# Designing a minibinder for holo-[acyl-carrier-protein] synthase

A tryptophan on a glycine-rich loop marks this site on holo-[acyl-carrier-protein] synthase from a Planctomycetota bacterium. Nearby helices carry arginines, methionines and leucines. The binder has 80 residues, and each mutant is compared with the parent sequence, the best design so far. All structures and binding outcomes here are computed, not measured.

Target sequence: MCLAARLVAPLMLCSAAMSLPLPADLPGIGVDLVDIARLVAALERGGPPLRDRMFTPAEQEECEGRPNPGMHYAARMAAKEAGMKVLGTGWTGGVGFQDFEVISDGRTAPKLRLHGQAAVVASRHGIREMRLSLSHTDTMAIAFVIGICAVGPGAGTDPGVESHSVEPAE

Starting binder: SEDEIKDVYRDGDDIVVEFPDFKVTIDSDLNARAELLSDKYSKVEIERFSKVYLVFAYDKKGNVAGFAPLFYDQLLALVQ

Computed backbone of the complex, before any changes:
């Protein structure tokens, strides 16, 4: 039949290459460690009012669905603290625990979603998203967060396909 | 319920957070301690997670009767 059908595949590879991960100007890197036993004890002391203050309903549902909820709560606390460090403004007025939400479905890598005043601050600083990695020992949870700036090529090439294409050019 | 902050001020290098019935002092190394100002509570304990302090106030029967999260950066902004 036609050689033209063989030339379509290279164009799809070009689209994937536009997702370059790290701009030269990172706004920040955040890391935080949380003692699992200490956080569990604090949540037990404060009861549901404290847990509801610190974690979204979705985060609580995910943690309580796991074999070791305490470790998963500690990892989320570490993620919120690490995300705050990336913002660089600290826990300023209006920014709270629920402004940082860990999204996890157990199938893909966890994500850190920003809400409220934290989302406003991130946008003002040119942070389009935050990437998250979690790990733990038997006693400690760790979170590592990187802010991704709006410097990438995504806004000019394919706005409907890539999640980070929305901000950089504008 | 959460106790409300009455005042925040510096005392030398320390930041002092006053509530009606107790105060919390945070030094330059981020260590915190509490002092009772009335007989409403029997003790106040503080758990620190990085720059967040979870404050627990106990009634005379030894039960947690109140709590307050303190955010160091918000406190620092109030005294700067």
């Amino acid at each position: 039949m036609c050689l033209a059908a063989r030339l379509v595949a290279p164009l799809m590879l070009c689209s994937a290459a536009m997702s370059l991960p790290l701009p030269a100007d990172l706004p920040g890197i955040g890391v935080d460690l949380v003692d699992i036993a200490r956080l569990v004890a604090a949540l037990e002391r404060g009861g549901p009012p404290l847990r509801d203050r610190m974690f979204t309903p979705a985060e609580q549902e995910e943690c309580e669905g796991r074999p070791n909820p305490g470790m998963h709560y500690a990892a989320r606390m570490a993620a919120k603290e690490a995300g705050m460090k990336v913002l660089g403004t600290g826990w300023t007025g209006g920014v709270g625990f629920q402004d940082f939400e860990v999204i996890s479905d157990g199938r893909t890598a966890p994500k850190l979603r920003l809400h409220g005043q934290a989302a406003v601050v991130a946008s003002r600083h040119g942070i389009r998203e935050m990437r998250l990695s979690l790990s733990h020992t038997d006693t400690m949870a760790i979170a590592f967060v990187i802010g991704i700036c709006a410097v990438g090529p995504g806004a000019g090439t394919d706005p409907g396909v890539e999640s980070h294409s929305v901000e950089p050019a504008e | 319920s959460e106790d409300e902050i009455k005042d925040v001020y510096r005392d030398g290098d320390d930041i002092v957070v006053e509530f009606p019935d107790f105060k919390v002092t945070i030094d330059s190394d981020l260590n915190a301690r509490a002092e009772l100002l009335s007989d409403k509570y029997s003790k106040v304990e503080i758990e620190r997670f990085s720059k967040v302090y979870l404050v627990f106030a106990y009634d005379k029967k030894g039960n947690v009767a109140g709590f307050a999260p303190l955010f160091y950066d918000q406190l620092l902004a109030l005294v700067q």

## 1. Phe56 to Pro

What does proline do in a binder strand? Phe56 rests on target Ala42, Arg45, Gly46 and Leu50. The mutant is predicted to bind far more weakly, and no reliable pose emerges. Proline removes both the ring and a backbone NH, so packing and the strand itself may suffer.

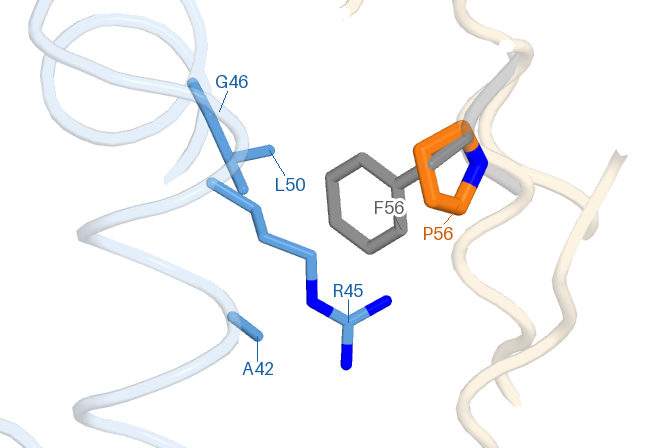
Phe56 (gray) to Pro (orange), overlaid on the parent pose beside target Ala42, Arg45, Gly46 and Leu50 (blue). Only one of the repeated predictions is pictured each time, with dashes for its possible hydrogen bonds; the text follows the consensus of the predictions, so the two can differ.

## 2. Ser50 to Ile

How does a hydrophobic side chain fare here? Binder loop residue Ser50 grazes target Asp32, Glu81 and Lys85. The predicted effect is negative. Isoleucine only brushes target Asp32 and Leu33, and binder Glu45 loses its salt bridge to target Arg45. These charged surroundings probably favor a small polar residue.

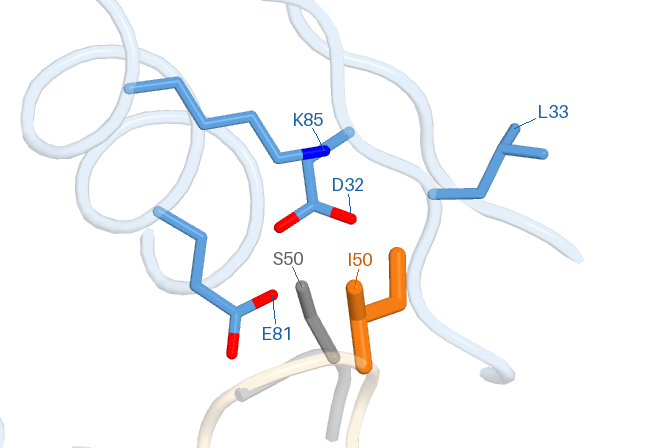
Ser50 to Ile, with target Asp32, Leu33, Glu81 and Lys85.

## 3. Gln74 to Glu

What follows when an amide becomes an acid? Gln74, in the binder's helix, packs against target Trp91 and Thr92 and hydrogen-bonds to the backbone of Trp91 and Val95. The replacement is predicted to weaken binding. Glutamate keeps only the Thr92 contact, plausibly because it cannot donate hydrogen bonds to backbone carbonyls.

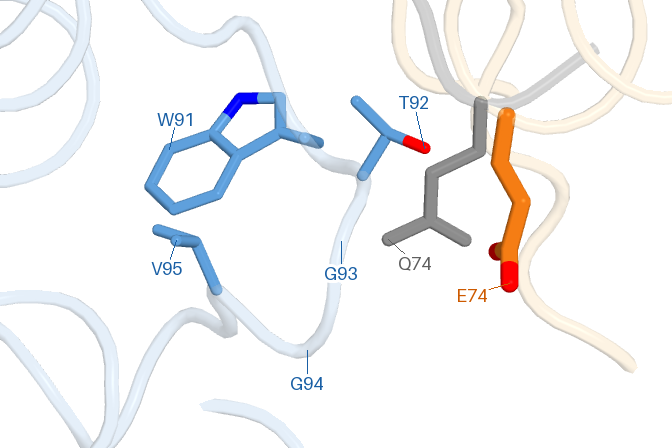
Gln74 to Glu, beside the target loop from Trp91 to Val95.

## 4. Phe49 to Met

How does a flexible chain compare with a ring? Binder strand residue Phe49 sits against target Val34, Arg38, Leu39 and Ala42. The mutant is a poorer predicted binder. Methionine retains only Arg38 and Leu39, suggesting that the broad ring fills this patch better.

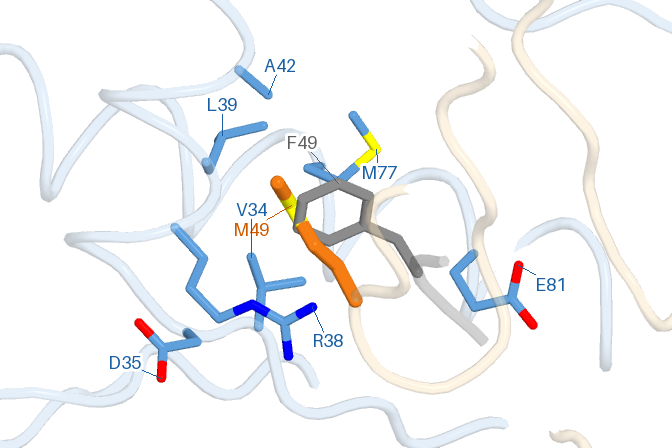
Phe49 to Met, with target Val34, Arg38, Leu39 and Ala42.

## 5. Val64 to Ile and Gln74 to Lys

What do a larger branch and a positive charge bring? Binder loop residue Val64 touches target Arg45, while Gln74 hydrogen-bonds to the tryptophan loop. The pair is predicted to be damaging. Ile64 still meets Arg45, but Lys74 merely packs on target Trp91. The lost hydrogen bonds are a likely cause, though neither replacement is tested alone.

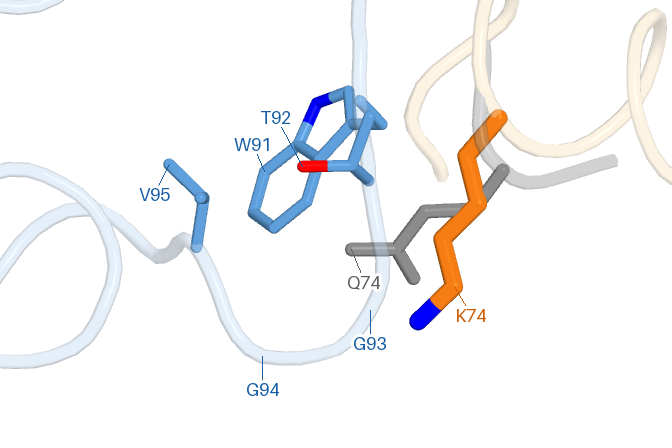
Gln74 to Lys, beside the target loop from Trp91 to Val95.

## 6. Lys51 to Leu and Phe71 to Met

How do two aliphatic replacements fare? Binder loop residue Lys51 has no lasting target contact, and strand residue Phe71 lies on target Trp91 and Phe97. The mutant is predicted to bind more tightly and becomes the parent sequence.

Met71 keeps both contacts and adds target Met84, Val95 and Gly96, while Leu51 skims target Glu81 and Lys85. Binder Ser50 gains a hydrogen bond to target Asp32, although Gln74 loses its bond to Trp91. Methionine may fit the hollow better, but the credit belongs to the pair.

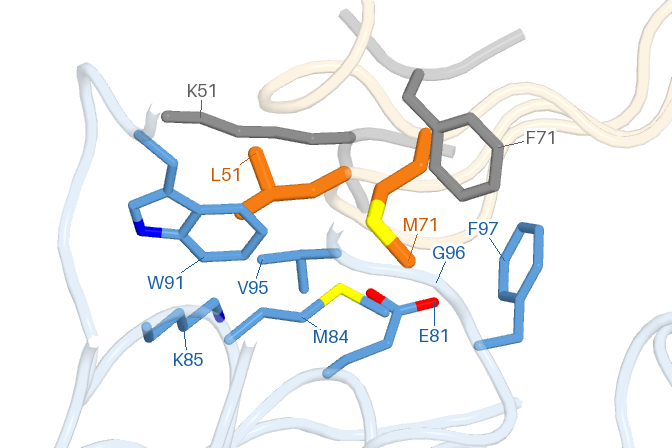
Lys51 to Leu and Phe71 to Met, with target Glu81, Met84, Lys85, Trp91 and Phe97.

## 7. Leu70 to Tyr

What happens at the interface's edge? Binder strand residue Leu70 makes only glancing contact with target Phe97. Binding is predicted to weaken. Tyrosine finds no lasting partner on the target, and the contacts do not explain the decline.

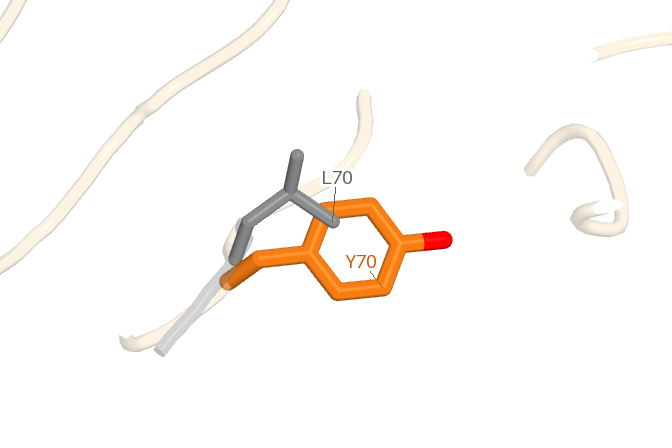
Leu70 to Tyr, with no target residue close enough to draw.

## 8. Leu54 to Arg and Phe56 to Ala

What if two strand neighbors change together? Binder Leu54 touches target Leu50 and Met54, and Phe56 covers target Ala42, Arg45 and Leu50. The predicted effect is strongly negative. The binder adopts a different pose in which neither new residue holds a contact. Adding charge while removing bulk probably dismantles this hydrophobic patch.

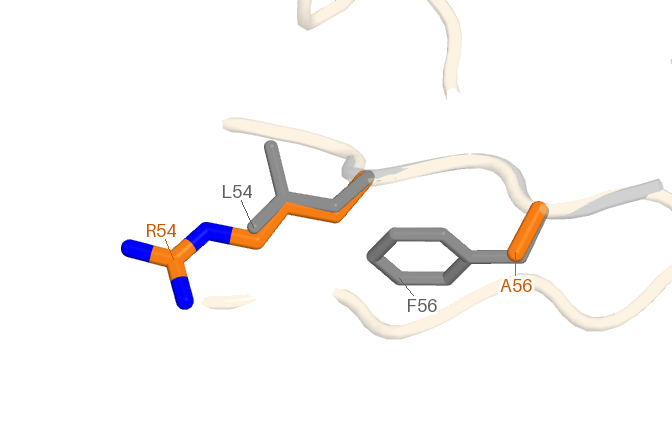
Leu54 to Arg and Phe56 to Ala, with the parent overlaid on the new pose and no target residue close enough to draw.

## 9. Asp73 to Asn

What does removing a charge do? Asp73, in the binder's helix, leans on target Trp91. The replacement is predicted to be advantageous and joins the parent sequence. Asparagine keeps that contact and hydrogen-bonds to the backbone of target Gly88, probably through the NH2 that aspartate lacks. Binder Gln74 also gains packing against target Trp91 and Gly93 and a bond to the Thr92 backbone.

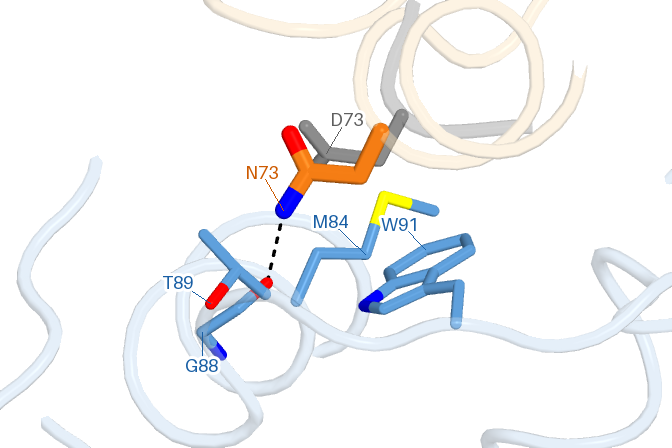
Asp73 to Asn, with target Met84, Gly88, Thr89 and Trp91.

## 10. Val52 to Leu

What difference does one carbon make? Binder strand residue Val52 nestles among target Met77, Glu81, Met84 and Phe97. The mutant is predicted to bind more weakly. Leucine keeps only Met77 and Phe97, and binder Glu45 loses its salt bridge to target Arg45. The longer side chain may shift the sheet.

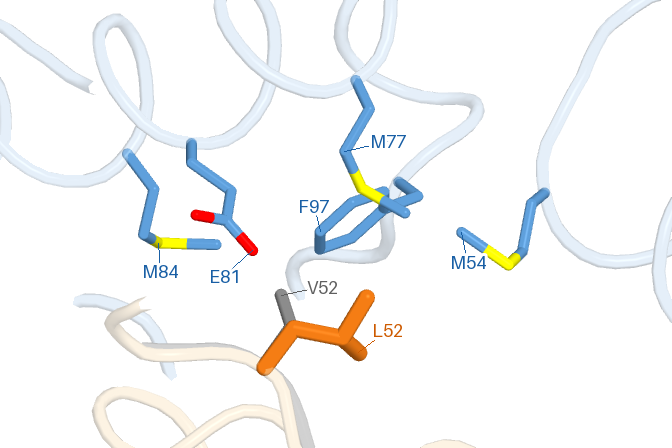
Val52 to Leu, with target Met77, Glu81, Met84 and Phe97.

## 11. Arg48 to Gln

Does the side chain matter where the contact involves backbone? Binder strand residue Arg48 makes a backbone hydrogen bond with target Arg38. The predicted effect is negative. That bond survives, but binder Met71 and Gln74 lose their packing on target Trp91. The local contacts offer no explanation.

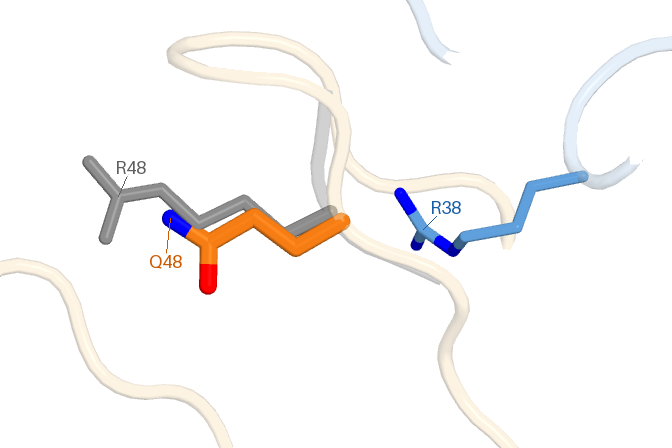
Arg48 to Gln, with target Arg38.

## 12. Phe56 to Pro and Phe67 to Val

What follows when two rings go? On neighboring binder strands, Phe56 covers target Ala42, Arg45, Gly46 and Leu50, and Phe67 covers target Pro49 and Leu50. The mutant is a much poorer predicted binder. Pro56 holds no contact, while Val67 keeps Leu50 and gains a backbone hydrogen bond with target Arg53. Given the first mutant, proline alone could account for the loss.

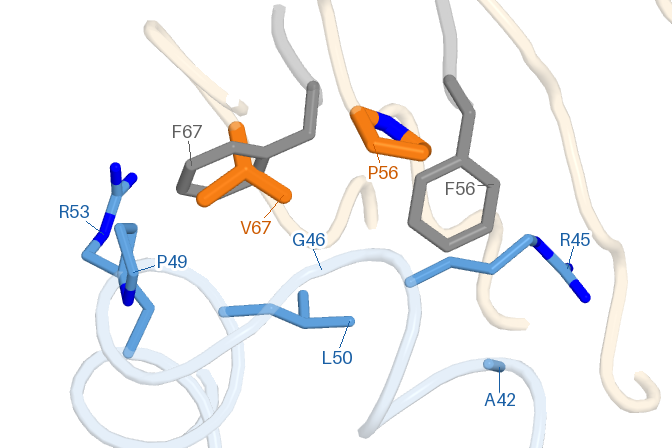
Phe56 to Pro and Phe67 to Val, with target Ala42, Arg45, Gly46, Pro49, Leu50 and Arg53.

## 13. Phe56 to Lys and Phe67 to Tyr

How do more polar residues fare there? Both binder phenylalanines rest on the target surface around Leu50. The pair is predicted to weaken binding greatly, leaving no trustworthy pose. Lysine would bring positive charge to a hydrophobic patch beside target Arg45, a likely problem, though tyrosine's share is unknown.

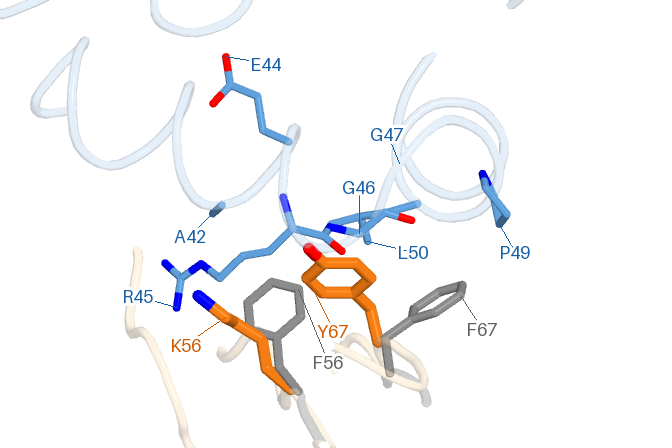
Phe56 to Lys and Phe67 to Tyr, overlaid on the parent pose beside target Arg45, Pro49 and Leu50.

## 14. Ser50 to Gly and Asn73 to Asp

What do these two polar positions contribute? Binder Ser50 now hydrogen-bonds to target Asp32 and Lys85, and Asn73 to the target Gly88 backbone. The replacements are predicted to be very damaging. All three bonds vanish: Gly50 just grazes target Glu81, and Asp73 only packs on target Trp91. Undoing the earlier asparagine gain probably explains part, and losing serine's hydroxyl may add to it.

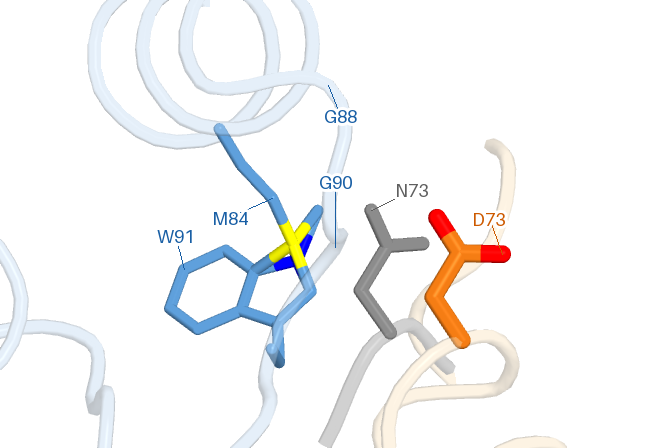
Asn73 to Asp, with target Met84, Gly88, Gly90 and Trp91.

## 15. Glu47 to Lys and Asn73 to Leu

What do a charge reversal and a nonpolar swap do? Binder strand residue Glu47 forms salt bridges with target Arg38 and Arg45, while Asn73 engages target Gly88 and Trp91. The mutant is predicted to bind far more weakly, with no dependable pose. Lysine probably repels the arginines, and leucine's side chain cannot hydrogen-bond, but their effects cannot be separated.

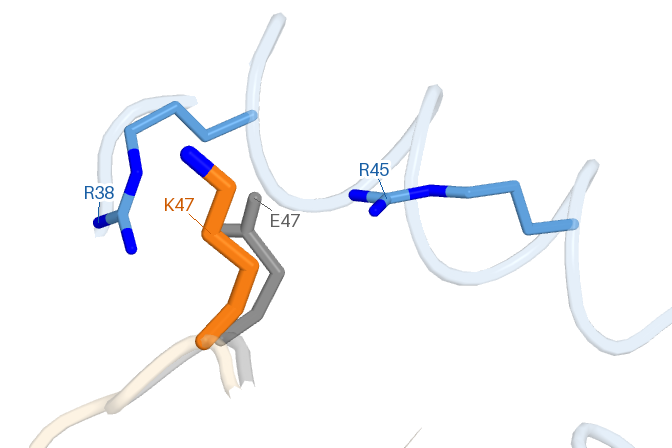
Glu47 to Lys, overlaid on the parent pose beside target Arg38 and Arg45.

## 16. Ala77 to Gly

How much does one methyl matter? Ala77, in the binder's helix, touches target Trp91. The replacement is predicted to be tolerated, with little change, and the parent sequence stays. Glycine scarcely reaches Trp91, and binder Gln74 trades hydrogen bonds to target Thr92 and Gly94 for one to Gly93. The methyl contact appears dispensable.

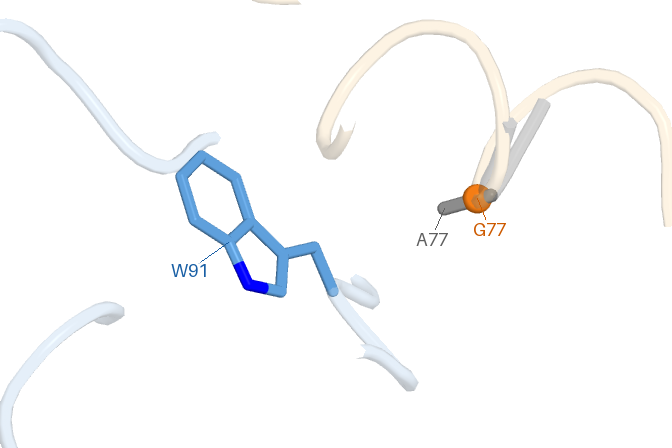
Ala77 to Gly, with target Trp91.

## What this target wants

The best design carries Lys51 to Leu, Phe71 to Met and Asp73 to Asn. It is a far better predicted binder than the start, with a confidently modelled interface.

Final binder: SEDEIKDVYRDGDDIVVEFPDFKVTIDSDLNARAELLSDKYSKVEIERFSLVYLVFAYDKKGNVAGFAPLMYNQLLALVQ

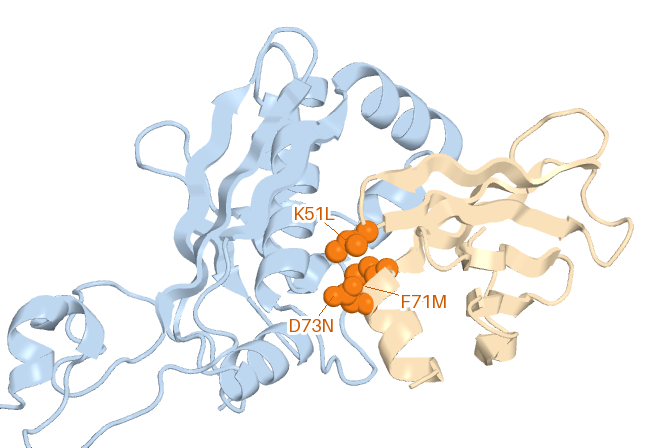
The final complex, with the target pale blue, the binder pale orange and the changed side chains as orange spheres.

The predictions favor a hydrophobic sheet face: binder Phe49 against target Val34 and Leu39, compact Val52 by target Met77 and Phe97, and binder Leu54, Phe56 and Phe67 around target Leu50. Every mutant lacking Phe56 is predicted to bind far more weakly. Binder Met71, favored together with Leu51, fills the space among target Met84, Trp91 and Phe97.

Around this core, they favor neutral amides at binder positions 73 and 74 for the tryptophan loop's backbone, serine at 50 for target Asp32 and Lys85, and acids at 45 and 47 facing the target's arginines. Binder Arg48 and Leu70 are also preferred to the replacements tried, for unclear reasons.

The predictions argue against proline or charge in the hydrophobic face, extra bulk at binder positions 50 and 52, charge at 73 or 74, and lysine facing target Arg38 and Arg45, though several of these warnings rest on paired replacements.